Side-chain preferences of a minibinder against a DUF3299 domain

A tyrosine on a proline-rich loop is the landmark of the site considered here, with a small aromatic patch to one side and a hydrophobic helical surface to the other. The target is a DUF3299 domain-containing protein from a Betaproteobacteria bacterium, possibly a single domain of it, and the binder is a 65-residue miniprotein with three helices. All structures and effects described here are predictions from a structural model, plausible but untested by experiment.

The target sequence is: MRRGLLALSLLPTAIALLKSPSALSQSQSKVRDLSWDDLIPADWKPEKLLEGMNFALLQDGDPRANEAMAKLRELWDKAPAVNSLHGQHIRLPGFVAPLERSAKGISEFLLVPYFGACIHSPPPPANQIVHVISTEPISEKTAQAAVWVSGRLDVVRFESALGVSGYRMPQSKVQVYQGKKN

The starting binder is: EEEALEKAEKKFEEFLEEQKKKYPDFEWGQGPKGKRIFFIYPLFQQGEEDKIPASYLRVIYKKLR

Computed backbone of the complex, before any changes:
């Protein structure tokens, strides 16, 4: 009978790797409250784009006034977005212009900076319109109120019958606006 | 003409006051603060386009400056 020689001291240092589970909490950014002014690029100067148009010489009934209105509409629909906002989690207050209705309510709408925009008056600039897709349908009563819309903001141009939006908030939550505290 | 400009400015201010009355809890420091981009839309309603289009354009041009 032969016995082999090898005393190897076992040093299982298996303890040293203490997992810190809380340290891997998600790096979710806080929800930012945005204003409609925050959606306007600081270097966008629409007044300079209009300087080549001689509005001071136009008289009422001048057919060139229609051309000037068409040009102004084009500038508004092509209004640039703030690209650095893309993908941020935000909250924006505004008013609802419904795009579609179903028996369950309104799930797709334009968010606008004042009541009646896109419905009773012409659309605002594209950087002042947000295409919203809500996770829960909202009621007609909610659609007649001011609302908070919360979620991810994307820079996406969308053309609809009600206007051109420069932003989209997919999978958003909607709450009736009751002041900044809610 | 200066009278048209004053009338358009007054209509815009009345529009803002109407919005504030309907939605008093809404913080209105957000909308038209920047380059007054919203001035064109409150002054112009469907069916009024053919009345004073050149005067309206002059008001917008002046407000954007």
């Amino acid at each position: 009978m032969r016995r082999g020689l090898l005393a190897l001291s076992l040093l299982p240092t298996a303890i040293a790797l203490l997992k810190s589970p809380s340290a891997l909490s998600q790096s979710q950014s806080k929800v930012r409250d945005l204003s409609w002014d925050d959606l306007i690029p600081a270097d966008w100067k629409p007044e300079k784009l209009l300087e080549g148009m001689n509005f001071a010489l136009l008289q009422d009934g001048d057919p060139r006034a229609n051309e000037a209105m068409a040009k102004l509409r084009e500038l508004w629909d092509k209004a640039p977005a703030v690209n650095s906002l893309h993908g941020q989690h935000i909250r924006l207050p505004g008013f609802v212009a419904p795009l579609e209705r179903s028996a369950k309510g309104i799930s797709e709408f334009l968010l606008v900076p004042y009541f009646g925009a896109c419905i009773h008056s012409p659309p605002p600039p594209a950087n002042q319109i947000v295409h919203v897709i809500s996770t829960e349908p909202i009621s007609e009563k909610t659609a007649q109120a001011a609302v908070w819309v919360s979620g991810r903001l994307d820079v996406v141009r969308f053309e609809s019958a009600l206007g051109v939006s420069g932003y989209r908030m997919p999978q958003s939550k909607v709450q009736v606006y009751q002041g900044k505290k809610n | 003409e200066e009278e048209a400009l004053e009338k358009a400015e007054k209509k815009f201010e009345e529009f803002l006051e109407e919005q504030k009355k309907k939605y008093p809890d809404f913080e209105w420091g957000q909308g038209p603060k920047g380059k007054r981009i919203f001035f064109i839309y409150p002054l112009f309603q469907q069916g009024e386009e053919d009345k004073i289009p050149a005067s309206y354009l002059r008001v917008i041009y002046k407000k954007l400056r």

The landmark tyrosine is the target's Tyr114. Each mutant is made from, and compared with, the parent sequence, meaning the best design up to that point.

With glutamine 19 to glutamate, the binder is predicted to bind less well. In the binder's first helix, Gln19 lies against the target's Phe115 and hydrogen bonds to its backbone, whereas the mutant cannot be placed reliably. Glutamate keeps the shape but adds a charge and cannot donate a hydrogen bond, which probably suits this spot poorly.

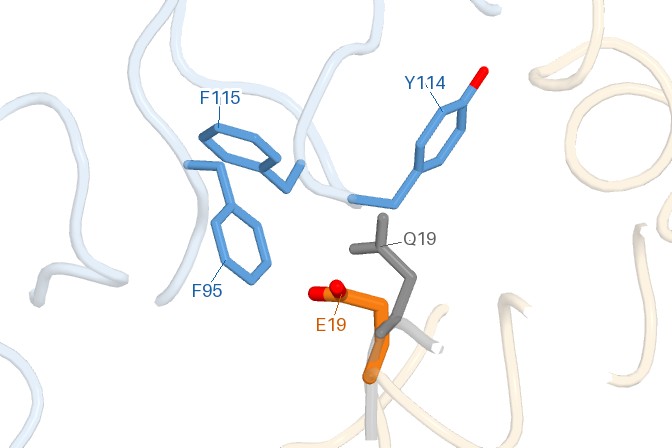
Glutamine 19 to glutamate near Phe95, Tyr114 and Phe115, with the old side chain gray, the new one orange and target residues blue. In every panel, a dashed line is a polar contact in that particular model; the discussion ignores those that don't recur across predictions.

Changing isoleucine 60 to proline should weaken the modelled binding. Ile60, in the third helix, rests on the target's Leu72, and the mutant has no dependable pose. Proline lacks the amide hydrogen that a helix uses, so it may distort the backbone as well as shorten the side chain.

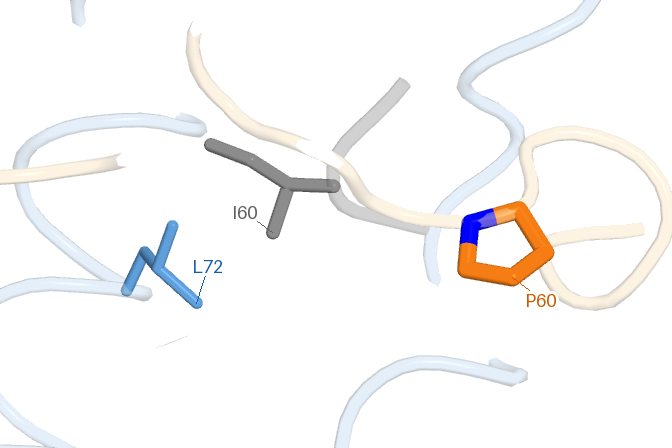
Isoleucine 60 to proline, laid onto the earlier pose, beside the target's Leu72.

With phenylalanine 26 to leucine and serine 55 to histidine, the binder is expected to bind less avidly. The loop residue Phe26 sits among the target's Pro93, Gly94, Phe95, Ala146 and Tyr177, while Ser55 in the third helix hydrogen bonds to the target's Asp60. The mutant's placement is uncertain, and either mutation could be responsible.

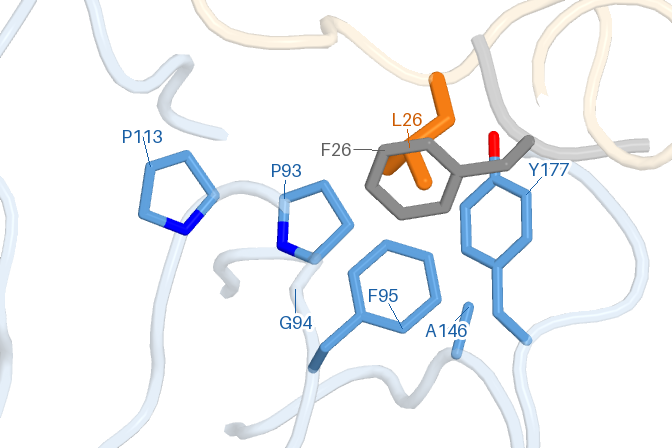
Phenylalanine 26 to leucine among the target's Pro93, Gly94, Phe95, Ala146 and Tyr177.

Carrying glycine 29 to tyrosine, the binder forms a predicted interaction that roughly matches that of the parent sequence. This loop glycine only grazes the target's Asp37. With no trustworthy pose for the mutant, there is no evidence that the ring finds a partner, and the mutation is not kept.

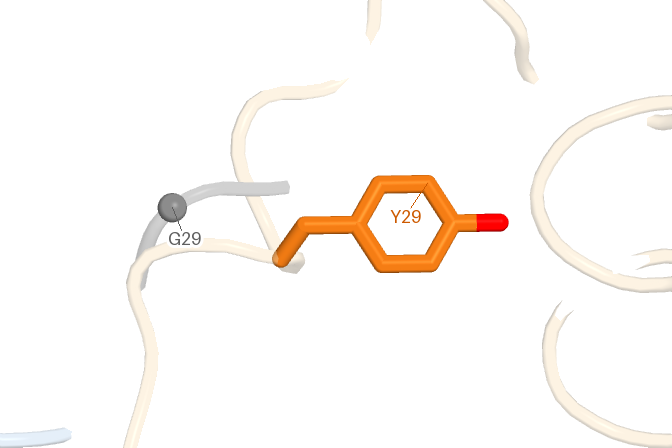
Glycine 29 to tyrosine, with no target residue close enough to be drawn.

With glutamate 27 to lysine and alanine 54 to glycine in place, predicted binding is poorer. The loop residue Glu27 forms a salt bridge with the target's Lys180 and a backbone hydrogen bond to Tyr177; Ala54, in the third helix, touches the target's Leu58 and Gln59. Charge reversal and a more flexible helix are both plausible costs, but the pose is unresolved and the effects cannot be separated.

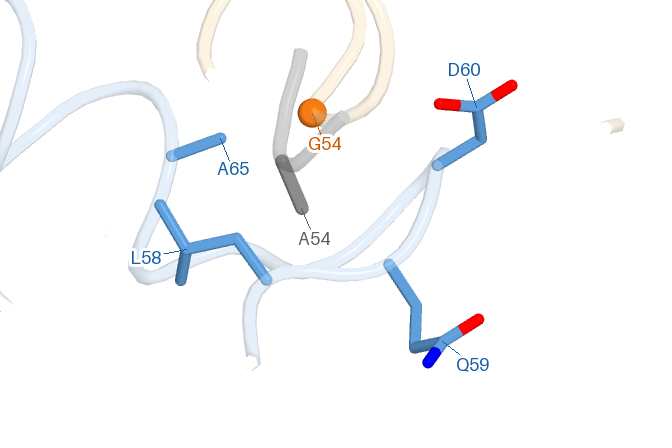
Alanine 54 to glycine near the target's Leu58, Gln59, Asp60 and Ala65.

Changing tyrosine 23 to histidine should tighten the modelled binding. In the loop after the first helix, the smaller ring still meets the target's Phe95, Phe115 and Ala145, but gives up contact with Ala146 and a hydrogen bond to the Gln144 backbone. The binder's Asp25 also loses its bond to Tyr177. These losses do not explain the gain, although a compact ring may fit more easily. His23 enters the parent sequence.

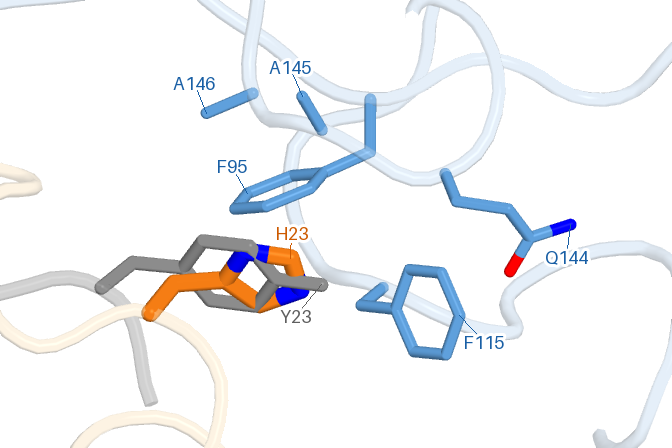
Tyrosine 23 to histidine beside the target's Phe95, Phe115, Gln144, Ala145 and Ala146.

With glutamine 19 to leucine, the binder is expected to bind far less avidly. No reliable pose emerges, and leucine cannot reproduce the side-chain hydrogen bond to the backbone of the target's Phe115. Together with the glutamate mutant, this suggests that the position needs a neutral, polar group.

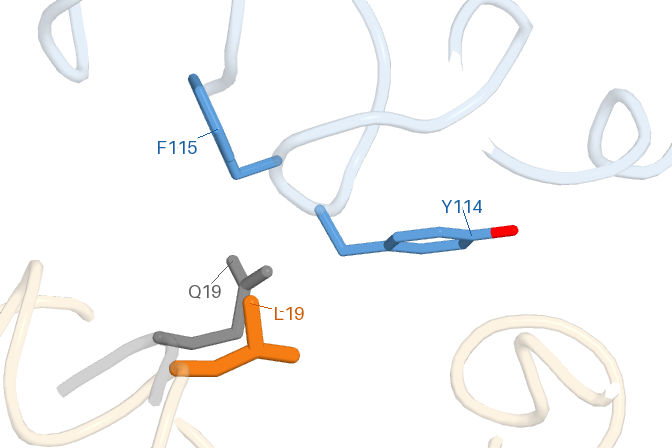
Glutamine 19 to leucine beside the target's Tyr114 and Phe115.

Carrying glycine 34 to glutamine, the binder forms a stronger predicted interaction than the parent sequence does. Glycine here, in the second helix, has no steady partner; glutamine lies against the target's Trp36 and Asp37, and its backbone hydrogen bonds to Asp37. The binder's Tyr41 gains bonds to Ser121 and Pro122, while its Glu27, Gln46 and Ser55 lose contacts. Glutamine probably fills vacant space and steadies the helix, and it is carried forward.

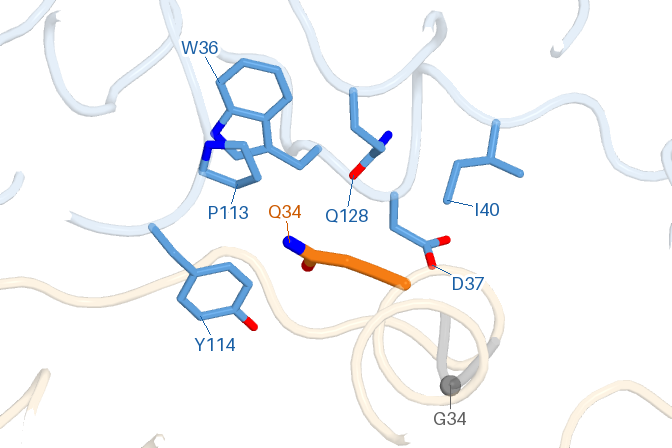
Glycine 34 to glutamine near the target's Trp36, Asp37 and Ile40, with the old binder laid onto the new pose.

With isoleucine 52 to lysine, the binder is predicted to bind worse. This loop isoleucine rests on the target's Met69, whereas lysine merely brushes Asp60. The binder's Glu49 takes up contact with Met69, and its Tyr41 loses the bonds to Ser121 and Pro122. A hydrophobic side chain seems the better partner for the methionine.

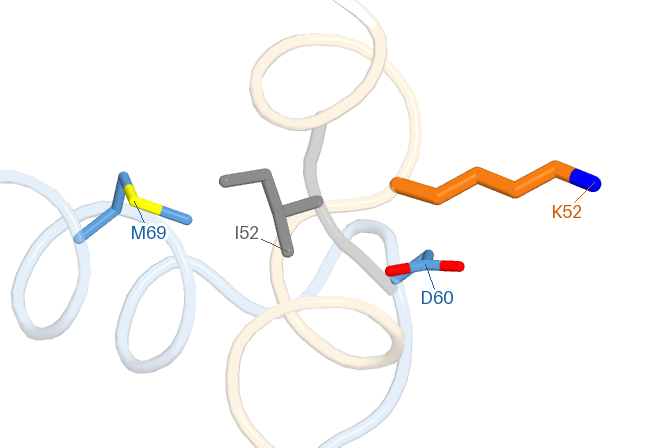
Isoleucine 52 to lysine near the target's Asp60 and Met69.

Introducing lysine 33 to threonine with leucine 64 to arginine should weaken the modelled binding greatly. Lys33, in the second helix, forms a salt bridge with the target's Asp37 and hydrogen bonds to the backbones of Asp37 and Ile40. Leu64, in the third helix, touches the target's Pro46. One mutation removes a paired charge and the other puts charge at a nonpolar contact, but the mutant has no reliable pose and neither can be singled out.

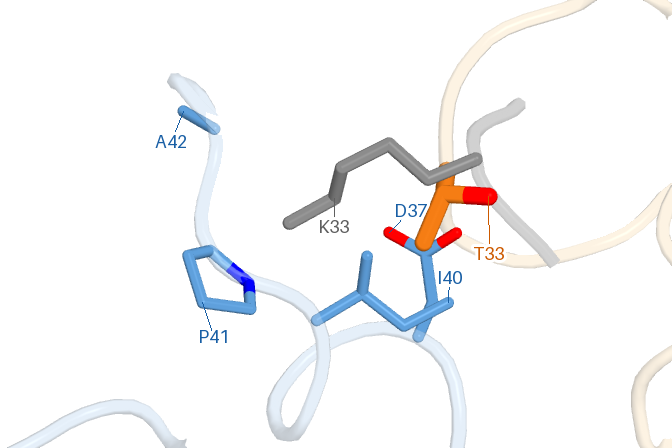
Lysine 33 to threonine, laid onto the earlier pose, near the target's Asp37, Ile40, Pro41 and Ala42.

With phenylalanine 15 to tyrosine, the binder is expected to bind less avidly. Either ring, projecting from the first helix, lies on the target's Tyr114, and the hydroxyl gains no hydrogen bond. Elsewhere, the binder's Tyr41 loses its bond to Ser121 and its Leu57 leaves Ala68. The local contacts offer no clear explanation.

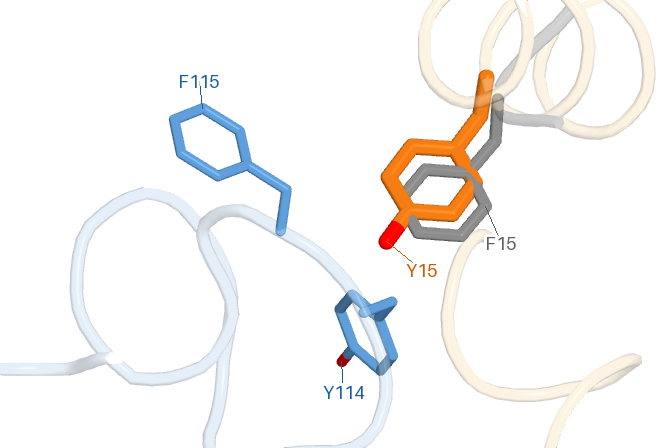
Phenylalanine 15 to tyrosine beside the target's Tyr114 and Phe115.

Carrying glycine 31 to arginine, the binder forms a weaker predicted interaction than the parent sequence does. The loop glycine scarcely reaches the target's Asp37, and arginine only skims Trp36, Asp37, Pro113 and Tyr114. Meanwhile the binder's Lys33 loses its salt bridge and its bonds to the Asp37 and Ile40 backbones, so the bulky newcomer probably displaces a more useful neighbor.

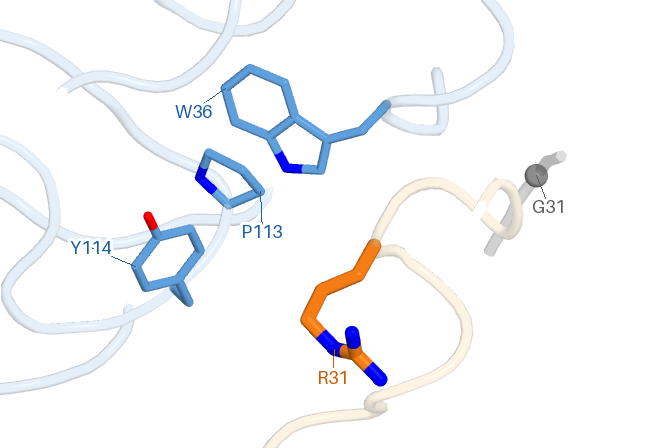
Glycine 31 to arginine near the target's Trp36, Pro113 and Tyr114, with the old binder laid onto the new pose.

With tyrosine 41 to glutamine in place, predicted binding improves. From the second helix, tyrosine contacts the target's Ser121, Pro122 and Pro124, hydrogen bonding to Ser121 and the Pro122 backbone. Glutamine keeps Pro124 and bonds instead to the target's Trp76 and Tyr114. Its flexible amide appears well suited to bridging these polar aromatics, even though the binder's Phe38 and Arg36 lose contacts. Gln41 joins the parent sequence.

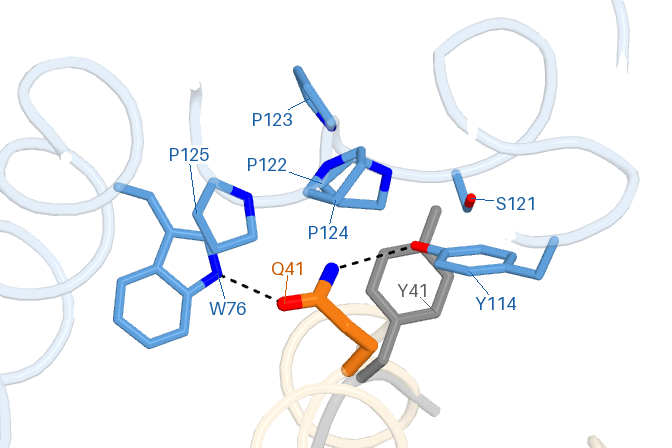
Tyrosine 41 to glutamine among the target's Trp76, Tyr114 and Ser121 to Pro125.

Changing phenylalanine 26 to tryptophan should make the modelled binding much weaker. The mutant cannot be positioned with confidence. Its larger ring probably does not fit the pocket that phenylalanine occupies between the target's Pro93, Phe95, Ala146 and Tyr177.

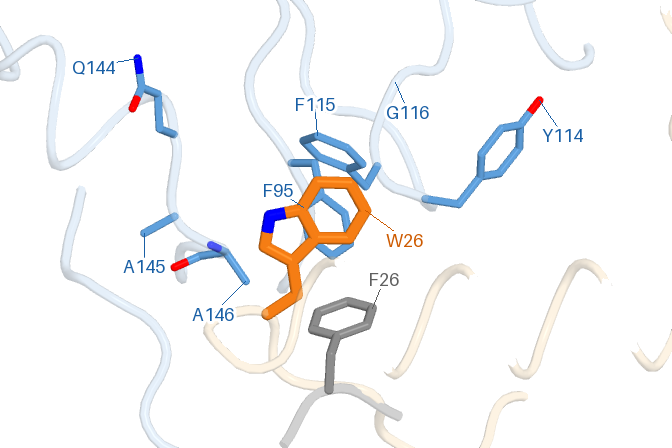
Phenylalanine 26 to tryptophan, laid onto the earlier pose, near the target's Phe95, Tyr114, Phe115 and Ala146.

With lysine 33 to valine, the binder is expected to bind less avidly. Valine still touches the target's Ile40, but the salt bridge with Asp37 and the hydrogen bonds made by lysine disappear. A new backbone bond from the binder's Gly31 to Asp37 apparently does not compensate. As with threonine, a short, uncharged side chain seems a poor substitute here.

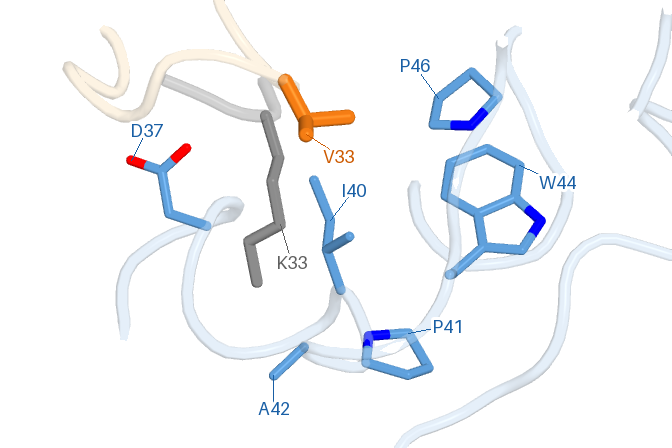
Lysine 33 to valine near the target's Asp37, Ile40, Pro41 and Ala42.

Carrying tyrosine 61 to phenylalanine, the binder forms a predicted interaction weaker than that of the parent sequence. The ring, in the third helix, stays on the target's Glu47, Leu50 and Phe55 but no longer reaches Glu51, and the binder's Leu64 leaves Pro46 and Glu47. The hydroxyl may suit this acidic edge and help to seat the end of the helix.

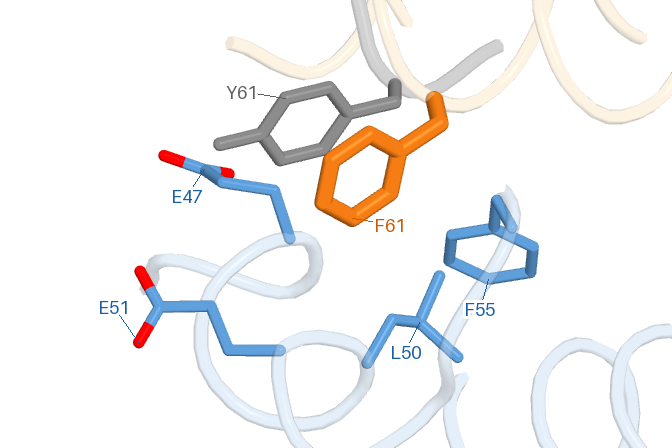
Tyrosine 61 to phenylalanine beside the target's Glu47, Leu50, Glu51 and Phe55.

With phenylalanine 26 to proline, the binder is predicted to bind far worse. Proline makes no lasting contact with the target. The binder's Pro24 and Trp28 pick up parts of the vacated pocket, but its His23 leaves Phe95 and Phe115, and its Gln19 no longer lies against Phe115. Phenylalanine thus appears to anchor the whole loop, in keeping with the leucine and tryptophan mutants.

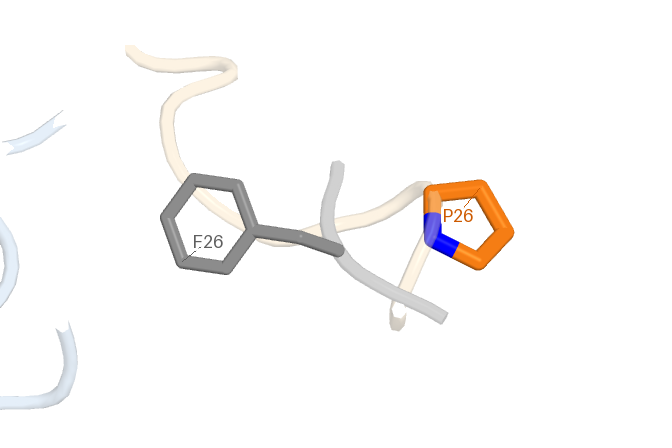
Phenylalanine 26 to proline, with the old binder laid onto the new pose and no target residue close enough to be drawn.

Introducing tryptophan 28 to phenylalanine with arginine 36 to lysine should tighten the modelled binding. At loop position 28, phenylalanine keeps contact with the target's Phe95 and Tyr114 but loses tryptophan's hydrogen bond to the Pro113 backbone. Neither residue at binder position 36, in the second helix, steadily touches the target. The binder's Gln34 gains a hydrogen bond to Gln128, which may contribute, but neither mutation can be credited alone. Both are retained.

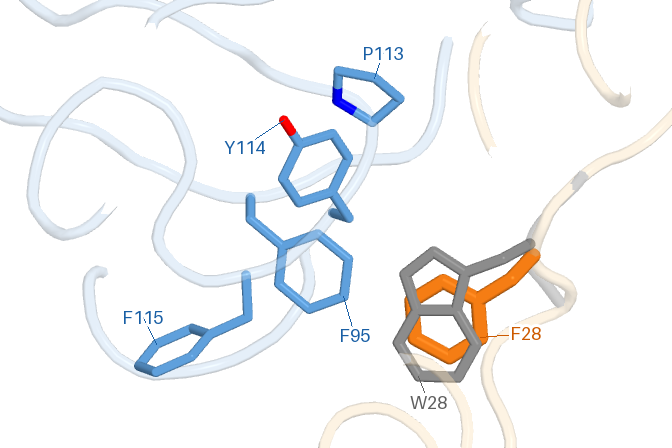
Tryptophan 28 to phenylalanine beside the target's Phe95, Pro113, Tyr114 and Phe115.

The best design overall therefore carries His23, Phe28, Gln34, Lys36 and Gln41. It is predicted to bind far better than the starting binder, and its interface is modelled with confidence.

Its sequence is: EEEALEKAEKKFEEFLEEQKKKHPDFEFGQGPKQKKIFFIQPLFQQGEEDKIPASYLRVIYKKLR

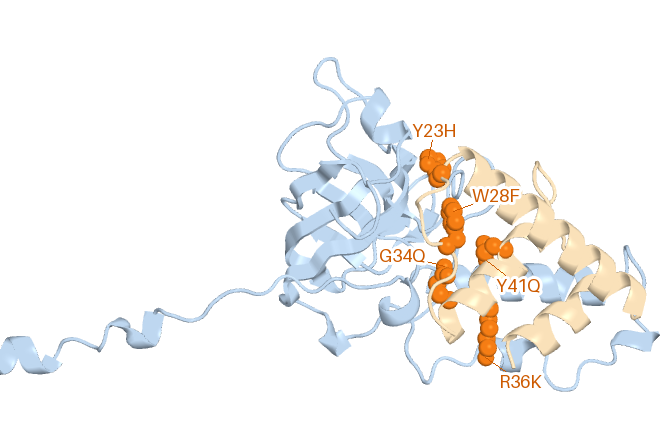
The final complex, with the target pale blue, the binder pale orange and the side chains that differ from the start as orange spheres.

Around the target's Phe95, Tyr114 and Phe115, the predictions favor compact rings: phenylalanine at binder position 26 above all, histidine at 23, and phenylalanine at 15 and, less certainly, 28. They favor neutral amides at 19, for the Phe115 backbone, and at 41, between Trp76 and Tyr114. Near the target's Asp37 they favor a long, positive lysine at 33 and a glutamine at 34. On the helical surface they favor hydrophobic residues at 52 and 60, against Met69 and Leu72, and a tyrosine at 61, where Leu50 and Phe55 border acidic residues. They disfavor changing the ring at 26, placing an acidic or purely hydrophobic residue at 19, shortening the side chain at 33, crowding it with arginine at 31, putting charge at 52 and introducing proline into the third helix.